The target is a glutaredoxin family protein from Bacillaceae, and the binder is a 72-residue minibinder.

Target sequence: MNKPILFTKRGCVPCSSLKRFLLTETELDYEEIDVDKEPQALEEYDIMSVPTVIIGDKRVTGFSPHEVMQLINEAK

Starting binder, the first working design: QSYYYELAKRIFDNVRRKYRGEGSKEALKEAFKKTATNLFEDLAEDNGEGEEEKERYREMVDEWADEFAAQA

The predicted pose of the binder on its target:
Amino acid sequence: MNKPILFTKRGCVPCSSLKRFLLTETELDYEEIDVDKEPQALEEYDIMSVPTVIIGDKRVTGFSPHEVMQLINEAK
Amino acid sequence: QSYYYELAKRIFDNVRRKYRGEGSKEALKEAFKKTATNLFEDLAEDNGEGEEEKERYREMVDEWADEFAAQA
């Protein structure tokens, strides 16, 4: 099972809001990819917007704590 | 002040739970500092704060790492 990935960029308020949620309300062990630092990730993962959380073969975009929790639970 | 402190404390507790109390105190402090600094620098960016503010946040995180680890 691939490690969950959070895609972010600089100056992205919804990104930092989601990170705050993940880091304080969940124990999700995830990798962060800053698309400004690693722009090749946009094509590799077909990223259309940030934030995006990919877990397994599913993903959620935007600041959506409830949908992210559903994704976490479904990946078990 | 109290906002960032409470946020840092929640991050520390979360990092400690991920490690289940295993590993050295220094490893825990480093994981916390890296995690908290990453978030606080993002928040500074969101607020239009510059390098001086980011340096202050890093200093605060360093101090809090010592405090939280001593309490753990």

Every structure and every outcome below is computed: interfaces were generated by a model and then scored to predict binding, and nothing was measured.

## Variant 1: L7→V, K18→E

Both edits fell on the binder's helix 1. L7 lay against the target's R20. K18, near the helix's end, rested on the target's E27, and its side chain hydrogen-bonded to the backbone of L28. The variant underperformed the working design in silico by a wide margin and was set aside. V7 now made only slight contact with the target's T24, while E18 sat near D29, another negative charge. Repulsion there probably contributed, though the shortened residue 7 may have cost something too.

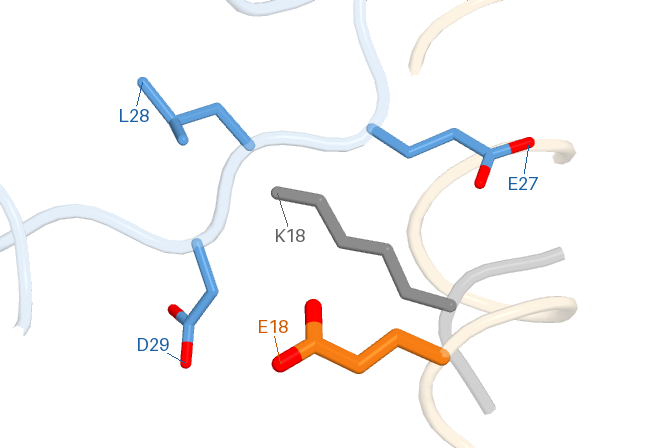
Close-up of K18→E near the target's E27, L28 and D29, with the old side chain in gray, the new one in orange and the target in blue. Throughout, dashed lines are the polar contacts of just the one model drawn; the description keeps to bonds found in a majority of the models.

## Variant 2: R10→K, K18→F

R10, in the middle of helix 1, lay against the target's T24 and formed a salt bridge with E25. K18 still had its contacts with E27 and the backbone of L28. This variant came out behind in the prediction, plainly but not drastically, so the working design stood. K10 kept both of the old arginine's contacts. F18 lost those of the lysine and leaned on D29 instead. An aromatic ring cannot pair with the acids in this part of the target, which may explain the drop.

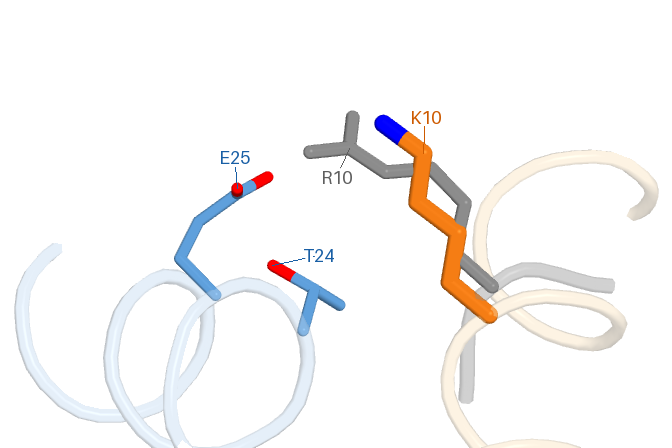
Close-up of R10→K beside the target's T24 and E25.

## Variant 3: R10→E, E45→R

These edits reversed two charges. The binder's R10 paired with the target's E25, and the binder's E45, on helix 2, paired with the target's R10. The swap was expected to hurt binding badly, and the working design was kept. E10 still touched T24 but now faced the like charge of E25, and R45 was pressed against the target's R10, positive against positive. The likeliest reading is that two attractions became two repulsions, although the pair cannot be separated.

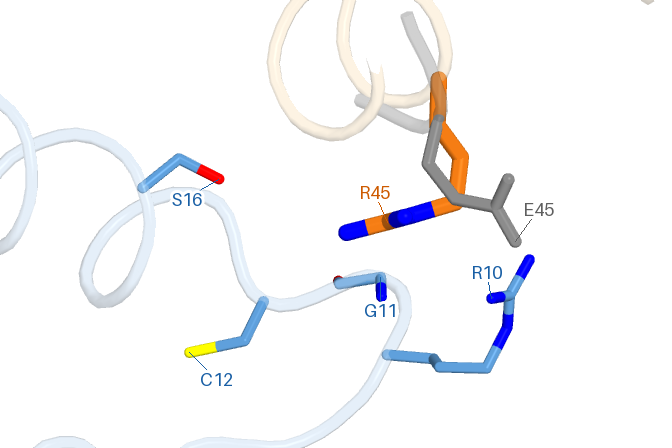
Close-up of E45→R near the target's R10, G11, C12 and S16.

## Variant 4: R10→Y, N14→E, L39→K, E45→I

Four contact residues changed at once. R10 and E45 held the salt bridges already described. N14, one helical turn after R10, used its side chain to hydrogen-bond to the backbone of the target's L23 and T26. L39, on helix 2, lay against the target's R20 and L23. The variant fell far behind in the prediction and was not carried forward. The model gave no trustworthy placement for it, so there are no new contacts to read. Losing two charged partners and a hydrophobic one together may be enough to account for the result, but no single edit can be blamed.

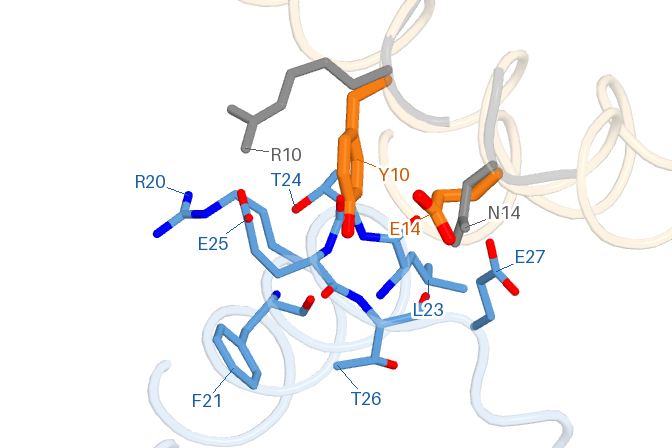
Close-up of R10→Y and N14→E, laid onto the earlier design's pose, with the target's R20, F21, L23, T24, E25, T26 and E27.

## Variant 5: K18→S, D42→R

K18 was edited again, this time to a short polar residue. D42, on helix 2, formed a salt bridge with the target's K19 while sitting near the like charge of E32. The working design survived this comparison easily, as the variant was predicted to be much worse. Its binding pose could not be modelled reliably. One plausible cause is that R42 would put a positive charge where the target already has K19, but the loss of K18 is mixed into the same result.

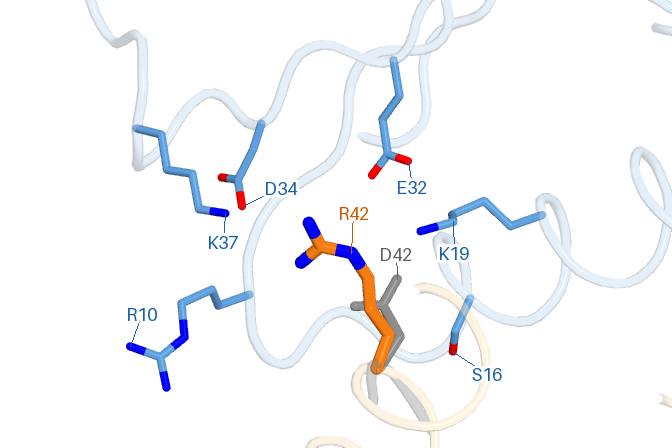
Close-up of D42→R, laid onto the earlier design's pose, with the target's R10, S16, K19, E32, D34 and K37.

## Variant 6: R10→F, L43→N

R10 still paired with the target's E25 and covered T24. L43, on helix 2, made only slight contact with the target's S16. In silico, the variant underperformed heavily and was dropped. No dependable pose came with it, so the new contacts are unknown. Phenylalanine has no charge to offer E25, and that is the probable weakness, since L43 had little contact to lose.

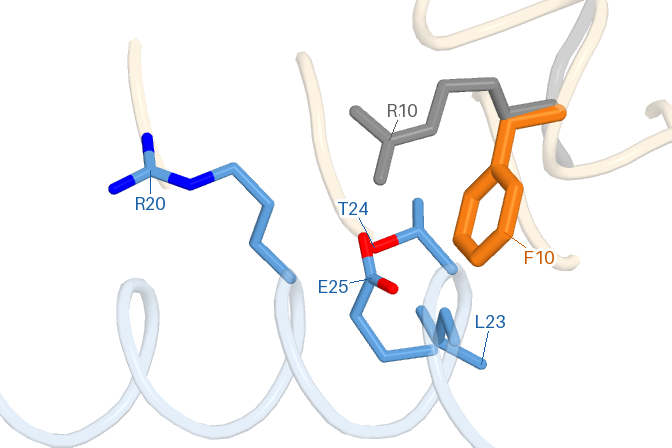
Close-up of R10→F, laid onto the earlier design's pose, with the target's R20, L23, T24 and E25.

## Variant 7: L43→V, D46→I

L43 was again the lightly engaged neighbor of S16. D46, near the end of helix 2, lay against the target's V13 and hydrogen-bonded to S16. The prediction put this variant behind by a clear but moderate step, and the working design remained in place. V43 touched S16 as lightly as before. I46 covered G11 and V13 but lost the hydrogen bond to S16, while N14 newly contacted L23 and T24. The added greasy contact apparently did not make up for the lost polar one.

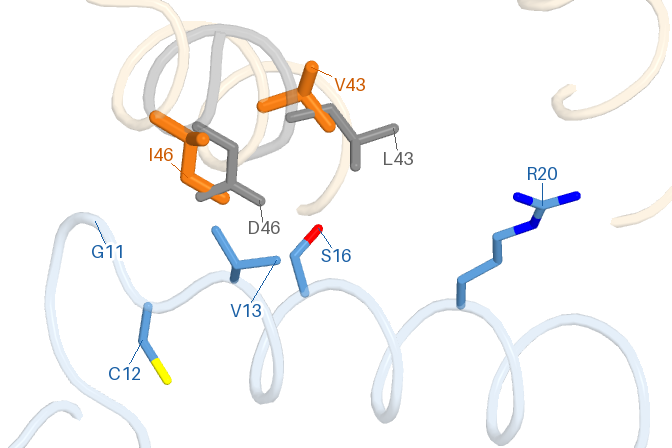
Close-up of D46→I and L43→V near the target's G11, C12, V13, S16 and R20.

## Variant 8: I11→L, N14→F, N38→V, D46→L

All four edits brought in hydrophobic side chains. I11, on helix 1, only grazed the target's L23 and T24. N14 held the backbone of L23 and T26, N38 on helix 2 hydrogen-bonded to K19, and D46 served V13 and S16. The variant was expected to hurt binding severely, so nothing was carried forward. The modelled pose was too uncertain to interpret. Three polar side chains with hydrogen bonds to the target had been replaced by ones that cannot form them, which is a reasonable suspicion for the group as a whole.

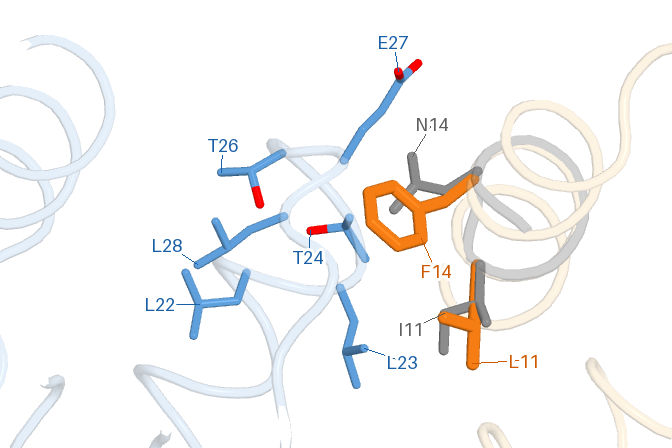
Close-up of N14→F and I11→L, laid onto the earlier design's pose, with the target's L22, L23, T24, T26, E27 and L28.

## Variant 9: A8→G, T35→L

A8, on helix 1, had no steady contact with the target. T35, near the start of helix 2, lay against the target's L23. This variant came out clearly ahead in the prediction and became the working design. L35 kept the contact with L23, and G8 still touched nothing. Elsewhere, K18 gave up its hydrogen bond to the backbone of L28 and gained a salt bridge with D29. A larger hydrophobic side chain facing a leucine is a sensible reason for the gain, but A8→G was not tested apart from it.

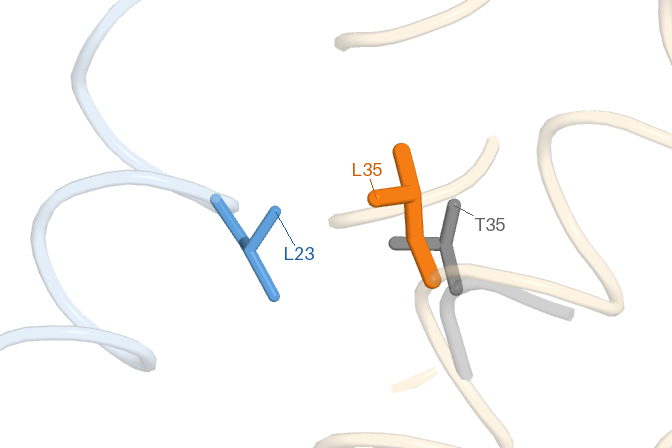
Close-up of T35→L beside the target's L23.

## Variant 10: L7→E, I11→M

L7 lay against the target's R20, and I11 lightly touched L23 and T24. Despite some attractive new contacts, the variant was predicted to be worse, and the working design did not change. E7 formed a salt bridge with R20 and also reached T24, while M11 covered L23 and T24 more fully. K18 let go of E27, though N14 and R17 moved onto it. These contacts do not explain the result; a local gain in pairing is evidently no guarantee of a better overall prediction.

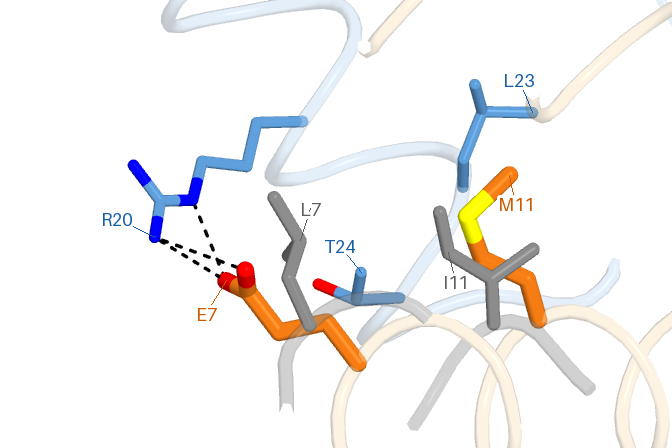
Close-up of L7→E and I11→M near the target's R20, L23 and T24.

## Variant 11: E45→Q, D46→E

In the current working design, E45 only brushed the target's R10 and G11. D46 still covered V13 and hydrogen-bonded to S16. The variant underperformed in silico by a plain margin and was left behind. Q45 formed a hydrogen bond with R10, E46 repeated both of D46's contacts, and L39 newly reached S16. On contacts alone, little seems to be missing. Removing a negative charge beside the target's R10 may have mattered, but that is tentative.

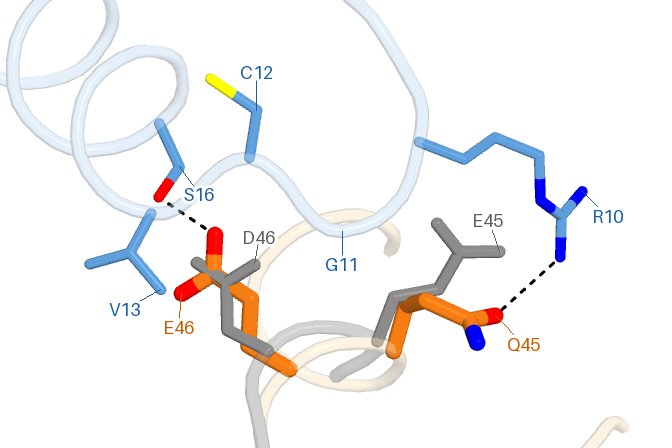
Close-up of D46→E and E45→Q near the target's R10, G11, C12, V13 and S16.

## Variant 12: N14→I, R17→K, R20→Y, D42→Y

N14 held the backbone of the target's L23 and T26, and D42 paired with K19. R17, late in helix 1, touched T24 and E27 only slightly, and the binder's own R20, in the loop that follows, had no steady contact. The prediction placed this variant far behind, and the working design was retained. No firm pose was available. The loss of polar and charged groups at N14 and D42 is the likeliest source of trouble, with the share of each unknown.

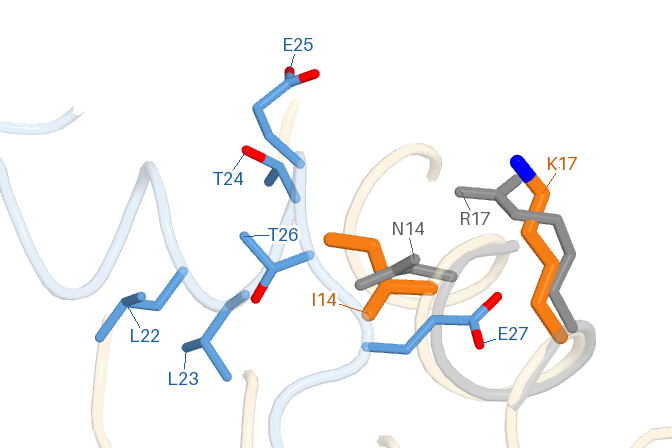
Close-up of N14→I and R17→K, laid onto the earlier design's pose, with the target's L22, L23, T24, E25, T26 and E27.

## Variant 13: K9→R, L35→A, L43→E, E45→D

K9, on helix 1, had no steady contact with the target. L35 lay against L23, L43 barely met S16, and E45 brushed R10 and G11. The variant outperformed the working design in silico and replaced it. E43 formed a salt bridge with the target's R20, and D45 formed one with the target's R10. A35, though smaller, still touched L23. Two acids meeting two arginines is the probable benefit, but the four edits were judged only together.

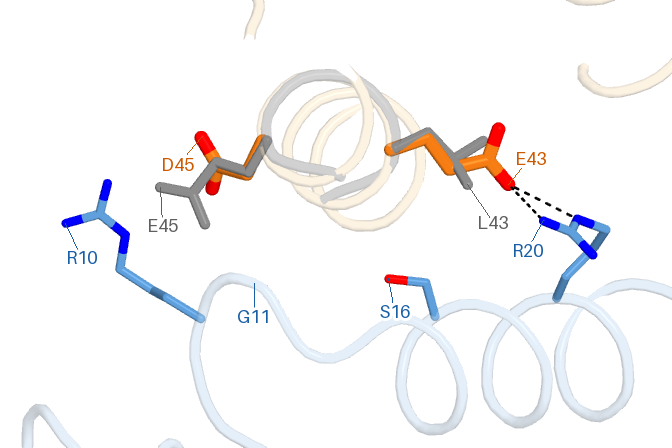
Close-up of E45→D and L43→E near the target's R10, G11, S16 and R20.

## Variant 14: N14→Y, L39→W

N14 now touched T24 as well as hydrogen-bonding to the backbone of L23 and T26. L39 lay against the target's K19, R20 and L23. The variant was expected to weaken binding greatly, and the working design held its place. It had no reliable pose. Both replacements are bulky aromatics, and size is a likely problem where the smaller residues already fitted closely.

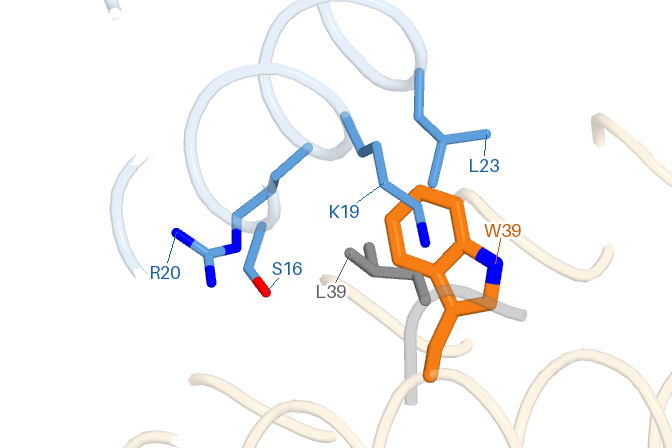
Close-up of L39→W, laid near the target's S16, K19, R20 and L23.

## Variant 15: L7→W, N38→L

L7 still covered the target's R20. N38 hydrogen-bonded to both K19 and E32 and lay against K19. Again the variant came out far behind in the prediction, and it was discarded. Its pose could not be trusted. Leucine cannot hydrogen-bond to K19 or E32 through its side chain, which may be part of the cost; the larger W7 may be another.

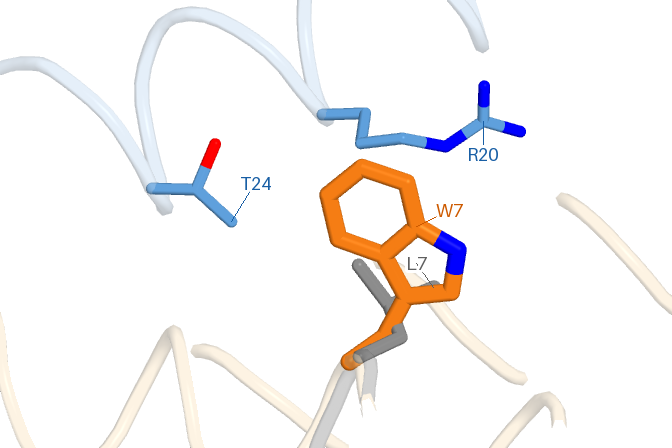
Close-up of L7→W near the target's R20 and T24.

## Variant 16: Y19→A, N38→S

Y19, at the end of helix 1, had no steady contact with the target, and N38 held K19 and E32. This variant came out clearly ahead and became the working design. S38 kept the hydrogen bond to K19 but not the one to E32. D46 gained a hydrogen bond to the backbone of C12, while K18 lost its salt bridge with D29. A small polar residue seems to be sufficient at position 38, though the contacts do not show how much Y19→A contributed.

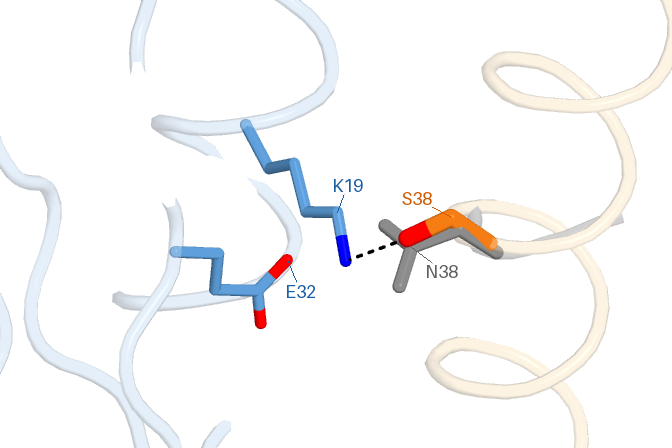
Close-up of N38→S near the target's K19 and E32.

## Variant 17: R20→E, L39→W

The binder's R20 now formed a salt bridge with the target's E27, and L39 remained against K19, R20 and L23. The variant underperformed by a large margin in silico, so the working design was unchanged. No confident placement was modelled. E20 would set a negative charge against E27, a likely penalty, but the bulky W39 was tested alongside it.

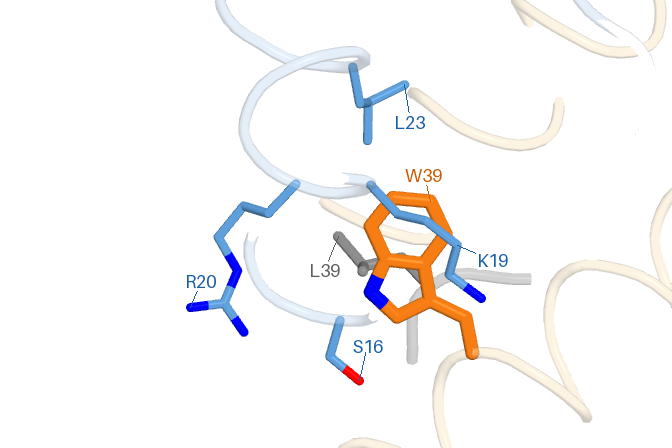
Close-up of L39→W near the target's S16, K19, R20 and L23.

## The final design

The best design overall is the one formed by Y19→A and N38→S on top of the earlier accepted edits. It is predicted to be far better than the starting binder, and its modelled interface is confident.

Final binder: QSYYYELGRRIFDNVRRKARGEGSKEALKEAFKKAATSLFEDEADDNGEGEEEKERYREMVDEWADEFAAQA

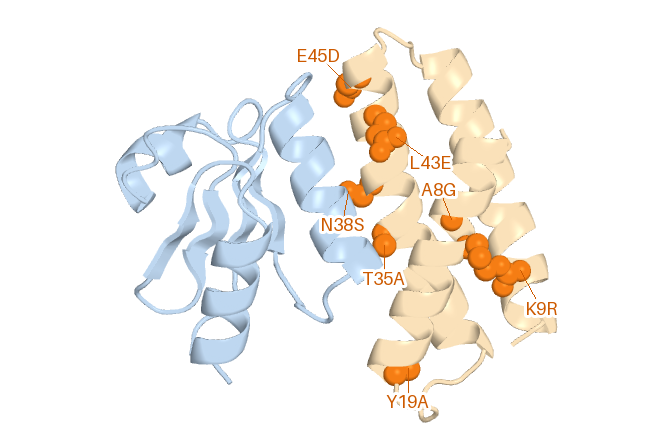
The whole final complex, with the target in pale blue, the binder in pale orange and the side chains that differ from the start as orange spheres.

## What this target wants from a binder

The predictions favor a binder whose charges answer the target's. On helix 1, position 10 should be positive to meet E25: arginine stayed throughout, lysine kept its contacts in a weaker variant, and glutamate, tyrosine and phenylalanine all appeared in variants that fell far behind. Position 18 also favors lysine, near E27 and D29. On helix 2, acids suit position 42 facing K19, position 43 facing R20 and position 45 facing R10, while D46 serves V13, S16 and the backbone of C12.

Position 14 favors asparagine, whose side chain holds the backbone of L23 and T26; every replacement tried came in a losing variant, always with other edits. Position 38 favors a small polar residue that can reach K19. Leucines at 7 and 39 cover R20 and its surroundings, and no substitute tried at either was in a winning variant. Position 35 needs only modest contact with L23, since leucine and then alanine were both accepted.

What to avoid is like charge against like, hydrophobic residues in place of polar ones that hold the target, and large aromatics at 7, 14 and 39. Most of these edits were tested in groups, so the lessons about single positions remain provisional.